# Substitutions in a minibinder against a Chitinophaga lipocalin-like protein

Our target was a lipocalin-like domain-containing protein from Chitinophaga, possibly a single domain of it: MFRKLCLLFLVCTACKKDPVKPVPKLLNGTWQGRYGNISSPEPGDTAFGPLTAVYTIDFKDNGTMTVYDGRKEDAALMAEGVYSLQNGKLFGEYTYVRGSSSTFSIQAILHKPDSLAGTWRIGSWGPTGGKFFLKK

We started from this 71-residue minibinder: QSLGKEVEEMEKNDPAIRRIVNDAGYLAAQIRKNRDEESLKNYKELVEYLKSKGDDPILIRFLERILKRLQ

Predicted starting complex, target first:
């Protein structure tokens, strides 16, 4: 009977499962894509310029991330920060390790299993920014 | 050596500075072209944010000089 087999599964499942991590394993690892700026001066043009800058983020199990302006194998570490995923929405903040001491923030939608698309801003959701995407 | 030249050099070497200057330039263009009050407010907020973080004083002075001309 399925109920007896389900109980046996539940006992096996409950005995020695690893703790639930604070962030989903789907994000762990290196994601690469591109970002663009709000660089258009035209009032009606909210289409940002083409997403031409290479953008790499390495998400870690502990809710931290490292950011690279380029491919990870080619670029030095550029920024460090923290992130969270809530209801399919990624939130993150990072600060470049040199140049600017300001925080940059991101918000994105996770399109499972391997795509993020969203916006970046200067500050904790500051005045303006641009678009980005990342693929695993 | 002018502030503009110094910031231009910083942009070449520091993507964070370039991203900040590009956003400020967009806001400045909206203010000049359309007298856009929301963009002026956002430009002022950007400058105050950079000050609160203790960002590069050359960058901050450059953006403040532009802000004075926008007002």
């Amino acid at each position: 009977m399925f109920r007896k087999l389900c109980l046996l599964f539940l006992v096996c499942t409950a005995c020695k499962k690893d703790p639930v991590k604070p962030v989903p394993k789907l994000l762990n690892g290196t994601w690469q894509g591109r970002y663009g700026n709000i660089s258009s001066p035209e009032p009606g043009d909210t289409a940002f310029g083409p997403l031409t800058a290479v953008y790499t983020i390495d998400f870690k199990d502990n809710g931290t991330m490292t950011v690279y302006d380029g491919r990870k194998e080619d670029a030095a570490l550029m920024a460090e920060g923290v992130y969270s995923l809530q209801n399919g929405k990624l939130f993150g903040e990072y600060t470049y390790v040199r140049g600017s001491s300001s925080t940059f923030s991101i918000q994105a939608i996770l399109h499972k299993p391997d795509s993020l698309a969203g916006t970046w801003r200067i500050g904790s959701w500051g005045p303006t920014g641009g678009k980005f995407f990342l693929k695993k | 050596q002018s502030l503009g030249k110094e910031v231009e050099e910083m942009e070449k070497n520091d993507p964070a500075i370039r991203r900040i200057v590009n956003d400020a330039g967009y806001l400045a263009a909206q203010i000049r072209k359309n007298r856009d009050e929301e963009s002026l407010k956002n430009y002022k907020e950007l400058v105050e944010y950079l000050k609160s973080k203790g960002d590069d004083p050359i960058l901050i002075r450059f953006l403040e000089r532009i802000l004075k001309r926008l007002q």

On the target, the site comprised strands bearing Y94, Y96, F104, W120 and I122, bordered by loops around N37 to P41, R98 to T103, and P127 to G129. The binder met it mainly with helices 2 and 3 and their adjoining loops.

All structures and binding changes here came from computation, and none was measured. Each step was made on, and compared with, the current lead, the best design up to that point.

## Step 1: R19→Q

We began with R19→Q in helix 2, and the binder was predicted to bind far more weakly. Its arginine had lain against the target's Y35, F104 and W120 while hydrogen bonding to Y94 and Y96. With glutamine, no reliable binding position emerged. Arginine's long chain and flat, charged tip suit aromatic surroundings, and the shorter, neutral glutamine probably could not fill that role. We kept the starting design.

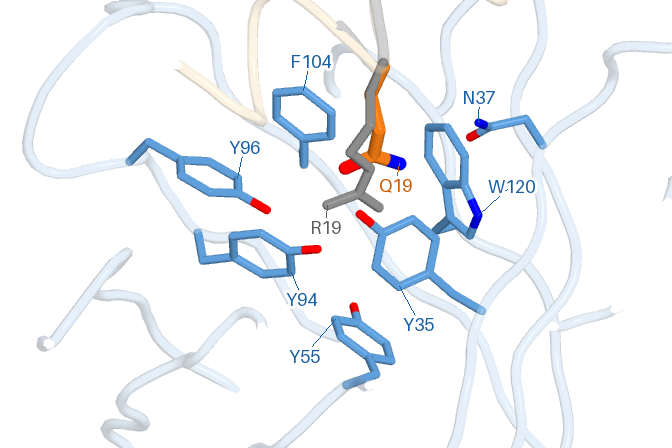
R19→Q laid onto the earlier pose near target Y35, Y94, Y96, F104 and W120, with the old side chain gray, the new one orange and target residues blue. Only one of the repeated predictions is pictured each time, with dashes for its possible hydrogen bonds; only those that persist from model to model count as bonds in the text.

## Step 2: I66→K

Next came I66→K in helix 4, which was computed to be favorable. Neither side chain made lasting contact with the target. Elsewhere, binder P15 and E45 gained contact with target L77 and P127, respectively, while binder I20 lost touch with target F104. Any benefit was presumably indirect, and these contacts did not reveal its cause. This variant became the current lead.

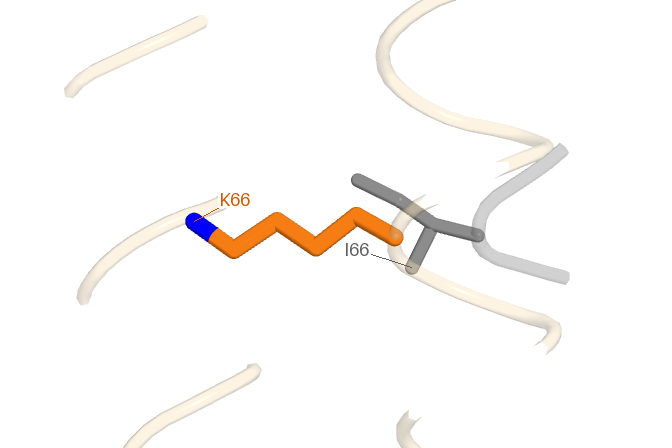
I66→K, with no target residue near enough to draw.

## Step 3: R19→M and L27→M

With R19→M and L27→M together, the design was much less likely to bind, by the model. Binder R19 had sat among the target's aromatic rings and L27 against target T128, but the variant could not be placed with confidence. Methionine is long and flexible, yet lacks arginine's charge and hydrogen bond donors. Step 1 made position 19 the likelier cause, though the pair was not separated. Neither was retained.

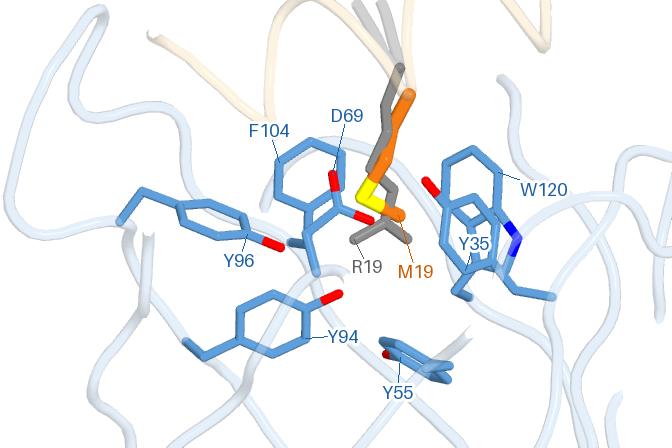
R19→M among target Y35, Y94, Y96, F104 and W120.

## Step 4: D14→E and R19→W

The pairing of D14→E and R19→W was computed to be strongly unfavorable. Binder D14, in the loop before helix 2, had touched target G99 and hydrogen bonded to the S100 backbone. Afterwards, the whole placement was uncertain. A rigid tryptophan may have been unable to follow arginine's path to target Y94 and Y96, though the longer acid at 14 could also have contributed. The current lead stood.

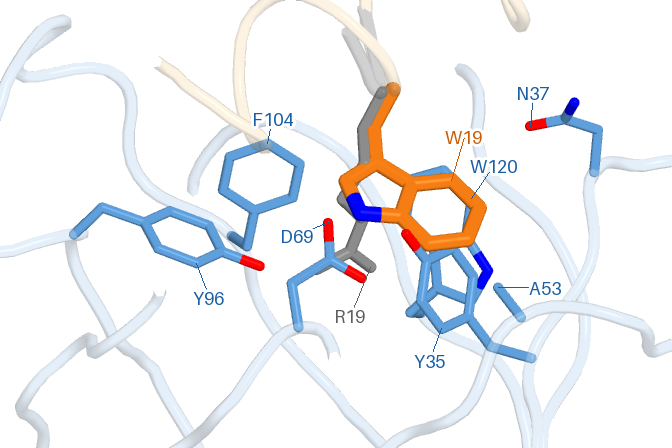
R19→W laid onto the earlier pose near target Y35, Y96, F104 and W120.

## Step 5: N13→T

For N13→T in helix 1, binding was predicted to be far weaker. Neither residue held any persistent contact with the target, although binder K53 and D55 lost interactions with target S101. Threonine's branched side chain might have disturbed the end of the helix, but the contacts offered no clear explanation. Asparagine stayed.

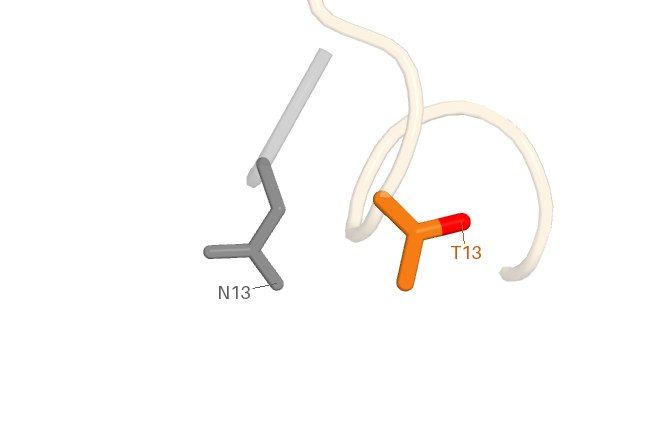
N13→T, with no target residue within drawing range.

## Step 6: Y26→A and Q30→E

Combining Y26→A and Q30→E in helix 2 left predicted binding about the same. The tyrosine had covered target I38, S39 and S40, whereas alanine only grazed N37 and I38. At binder position 30, glutamate rested more fully on target S39 than glutamine had. Either the ring mattered little or the substitutions offset each other. The S101 contacts lost in step 5 vanished here too, so their loss alone hardly explained that earlier drop. We carried neither forward.

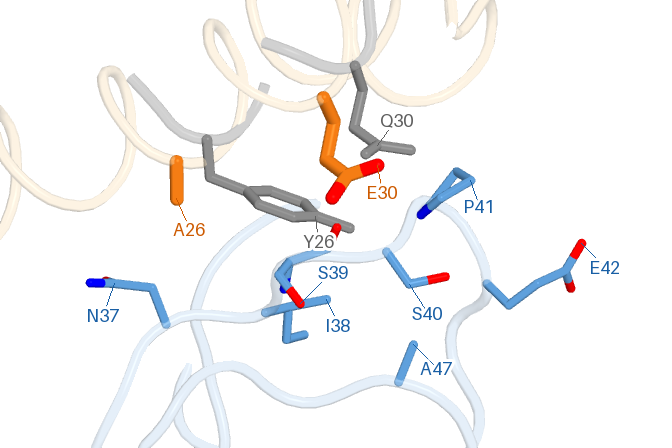
Y26→A and Q30→E beside the target loop from N37 to E42.

## Step 7: R19→Q

Here R19→Q was tried on the design carrying K66, and it was again much less likely to bind, by the model. Arginine's network with target Y35, Y94, Y96, F104 and W120 gave way to an uncertain placement. The same result in both backgrounds suggested that this side chain anchored the binder, and it remained in the current lead.

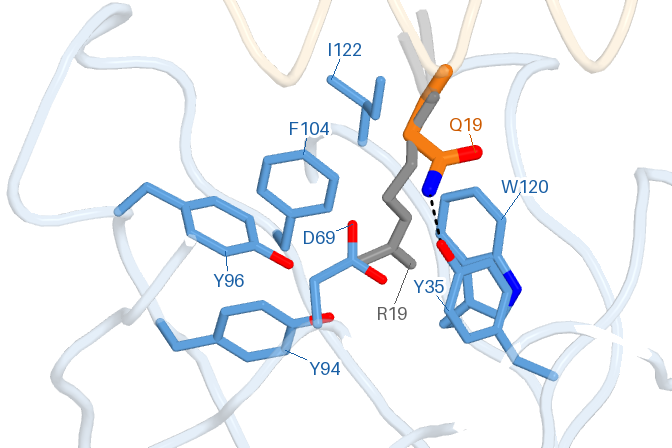
R19→Q near target Y35, Y94, Y96, F104, W120 and I122.

## Step 8: L50→V and D55→E

We then had L50→V and D55→E, a pair predicted to bind far more weakly. In helix 3, valine gave up leucine's faint contact with target S102. In the following loop, D55 had hydrogen bonded to target S101, and glutamate bonded to S100 and S102 instead. Binder P15 also lost contact with target D69 and L77. The longer acid may have displaced the binder, or valine may have unsettled the helix. Both were set aside.

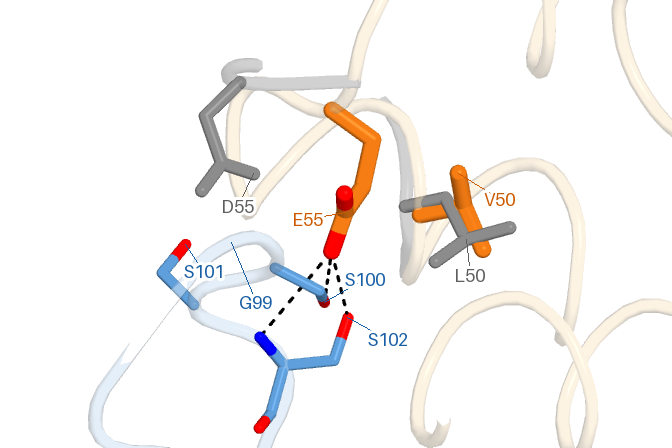
L50→V and D55→E beside target G99, S100, S101 and S102.

## Step 9: D14→T and Y26→F

The computed effect of D14→T with Y26→F was essentially neutral. Threonine still touched target G99 but lacked aspartate's hydrogen bond to the S100 backbone. Phenylalanine lay along target N37 to S39, where tyrosine had covered I38 to S40. Apparently neither that hydrogen bond nor the tyrosine hydroxyl was essential. The current lead was unchanged.

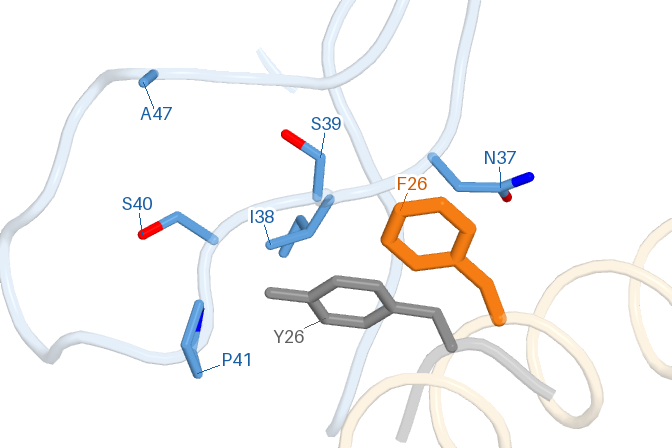
Y26→F alongside target N37 to P41.

## Step 10: D36→S and K53→A

With D36→S and K53→A, the binder was predicted to bind more tightly. Its loop position 36 had no stable target contact before or after. In helix 3, K53 had leaned on target S101 and hydrogen bonded to its backbone, while A53 bonded to S101 through its own backbone. Binder I17 now met target G99 and S100, and I20 regained F104, although the salt bridge from binder R18 to target D69 disappeared.

Trimming the lysine may have let the binder settle against this loop, but neither substitution was tested alone. Both entered the current lead.

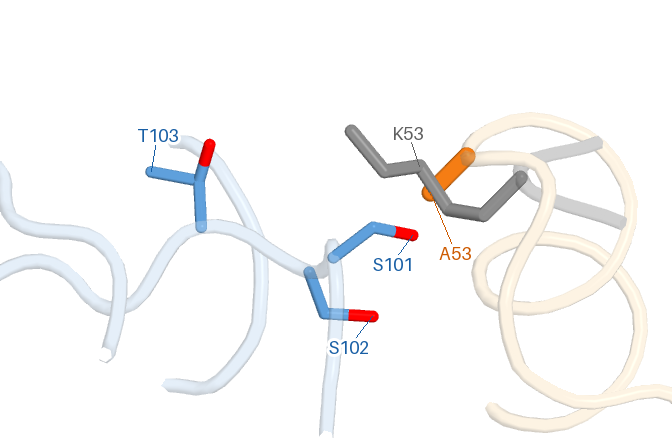
K53→A next to target S101, S102 and T103.

## Step 11: A16→G and Y26→A

The helix 2 pair A16→G and Y26→A was more likely to bind, by the model. Binder A16 had pressed against target Y96 and F104, which glycine only brushed. At position 26, contact moved from target I38 to N37. Meanwhile, binder R19 gained packing against target Y96, D23 reached W120, and R18 recovered its salt bridge with D69.

Smaller side chains may have let the helix seat better on the aromatic surface. Step 6 hinted that glycine was responsible, but Y26→A had a different partner and background there, so the credit stayed with the pair. We carried both forward.

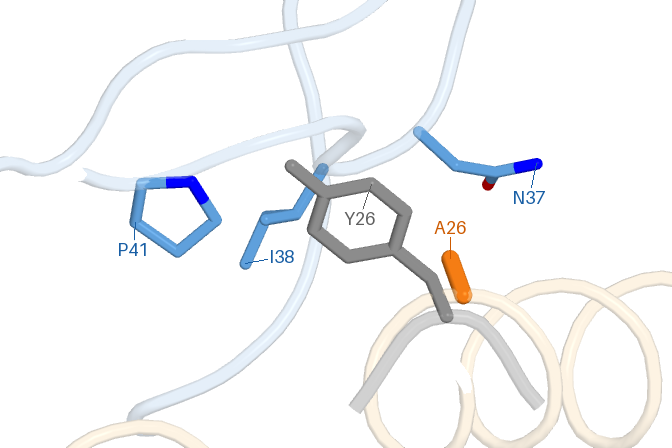
Y26→A near target N37, I38 and P41.

## Step 12: G16→I and L46→Q

Together, G16→I and L46→Q were computed to be highly unfavorable. Binder G16 had skimmed target Y96, S100 and F104, and L46 in helix 3 had rested on target I122 and T128. No dependable arrangement of the complex remained. Isoleucine may have crowded a tight space, while glutamine put a polar group against a hydrophobic patch. Either could have been enough, and both were dropped.

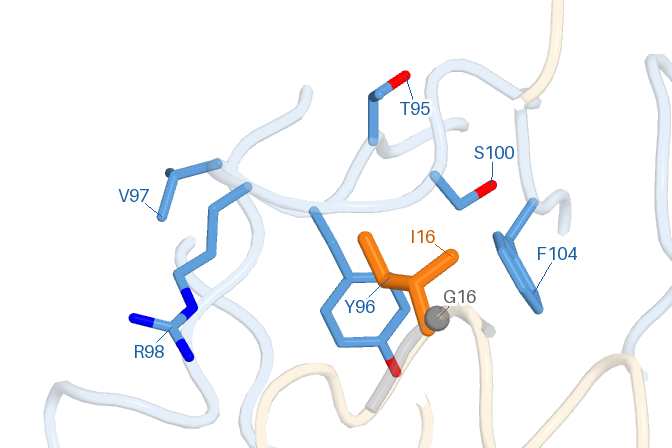
G16→I laid onto the earlier pose near target Y96, R98, S100 and F104.

## Step 13: L27→F

On its own, L27→F in helix 2 was predicted to weaken binding. Leucine had only just reached target T128, whereas phenylalanine contacted I38, P127 and T128. However, binder R19 lost its packing on target Y96, and D23 lost both its W120 contact and its hydrogen bond to T128. The ring seemed to gain contact at the edge by disturbing the center. Leucine stayed.

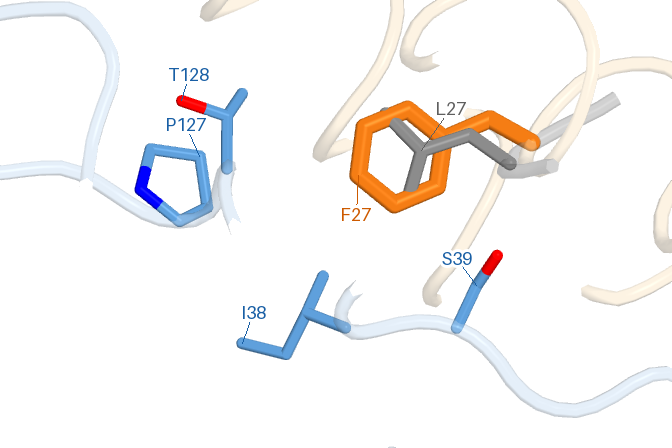
L27→F among target I38, S39, P127 and T128.

## Step 14: L46→Y

With L46→Y, the design was about as likely to bind as before, by the model. Tyrosine kept leucine's contacts with target I122 and T128 and added W120. The binder shifted, however, and its P15 exchanged target D69 and L77 for M78 and R98. The patch seemed to accept a larger side chain with ample nonpolar surface, but without net benefit. The current lead kept L46.

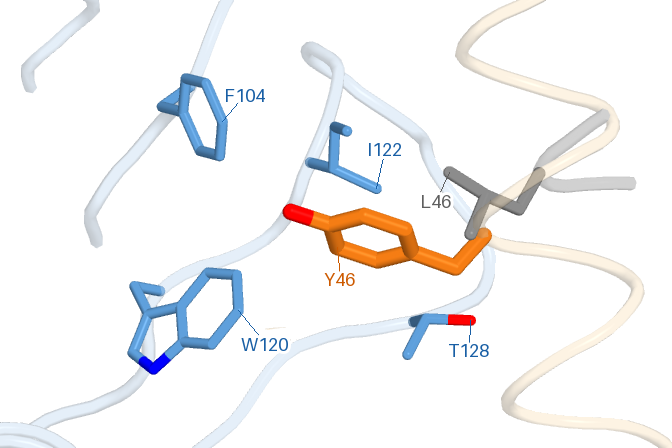
L46→Y near target F104, W120, I122 and T128.

## Step 15: D55→L

The loop substitution D55→L was predicted to bind far more weakly. Aspartate had hydrogen bonded to target S100 and S102, including the S102 backbone. Leucine, similar in shape but nonpolar, made only glancing contact with S102, and binder I20 lost target F104. This serine-rich loop apparently needed a hydrogen bond acceptor, and step 8 suggested that length might matter too. We retained aspartate.

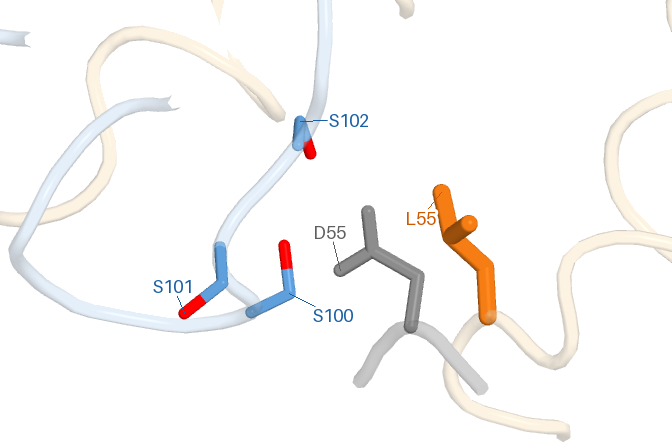
D55→L beside target S100, S101 and S102.

## Step 16: R18→Q and L27→E

The helix 2 substitutions R18→Q and L27→E were computed to be very unfavorable. Binder R18 had formed a salt bridge with target D69, and L27 had lightly touched target T128. The variant had no trustworthy binding position. Glutamine removed the charge pairing, while glutamate introduced an acid one turn from binder D23. Step 10 had improved despite losing that bridge, which cast some suspicion on glutamate without isolating it. Neither was kept.

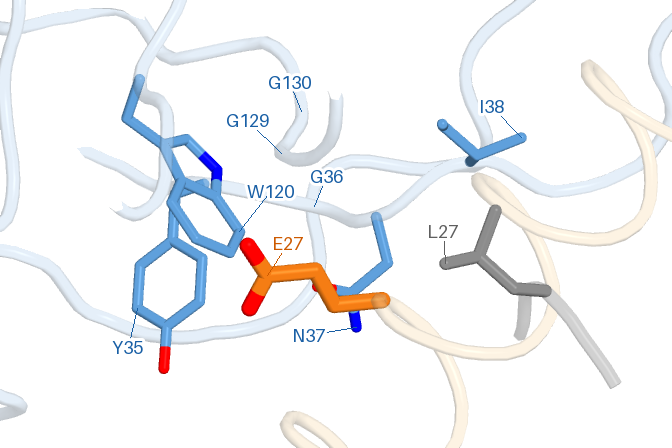
L27→E laid onto the earlier pose near target Y35, N37, I38, W120 and G129.

## The resulting design

The best design overall came from step 11 and carried A16→G, Y26→A, D36→S, K53→A and I66→K. It was predicted to bind far more tightly than the start, with a confidently modelled interface.

Its sequence was: QSLGKEVEEMEKNDPGIRRIVNDAGALAAQIRKNRSEESLKNYKELVEYLKSAGDDPILIRFLERKLKRLQ

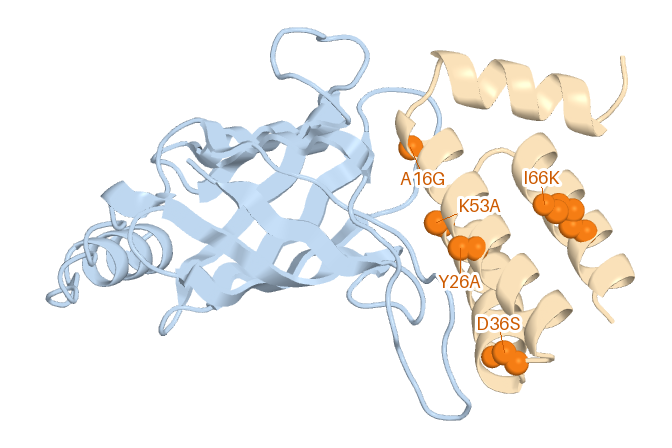
The final complex, with the target pale blue, the binder pale orange and side chains that differ from the start as orange spheres.

## What this target wanted from a binder

Above all, the predictions favored arginine at binder position 19, lying among the target's aromatic rings and hydrogen bonding to Y94 and Y96. They also favored aspartate at 55, facing target S100 and S102. Around these anchors, binder I20, L46 and Y49 covered target I122, D23 met W120 and T128, and R18 paired with D69. Position 46 accepted leucine or tyrosine, while I20, D23 and Y49 were never varied.

Small residues at binder positions 16, 26 and 53 were favored, though only in combinations, and the best design also had S36 and K66 away from the interface. The predictions argued against replacing R19, putting leucine at 55, enlarging 27 to phenylalanine or changing N13 to threonine. Bulk at 16, glutamine at 18 or 46, an acid at 27, valine at 50 and glutamate at 55 were suspect on paired evidence alone. Overall, the model favored preserving the anchors and leaving helix 2 room to settle.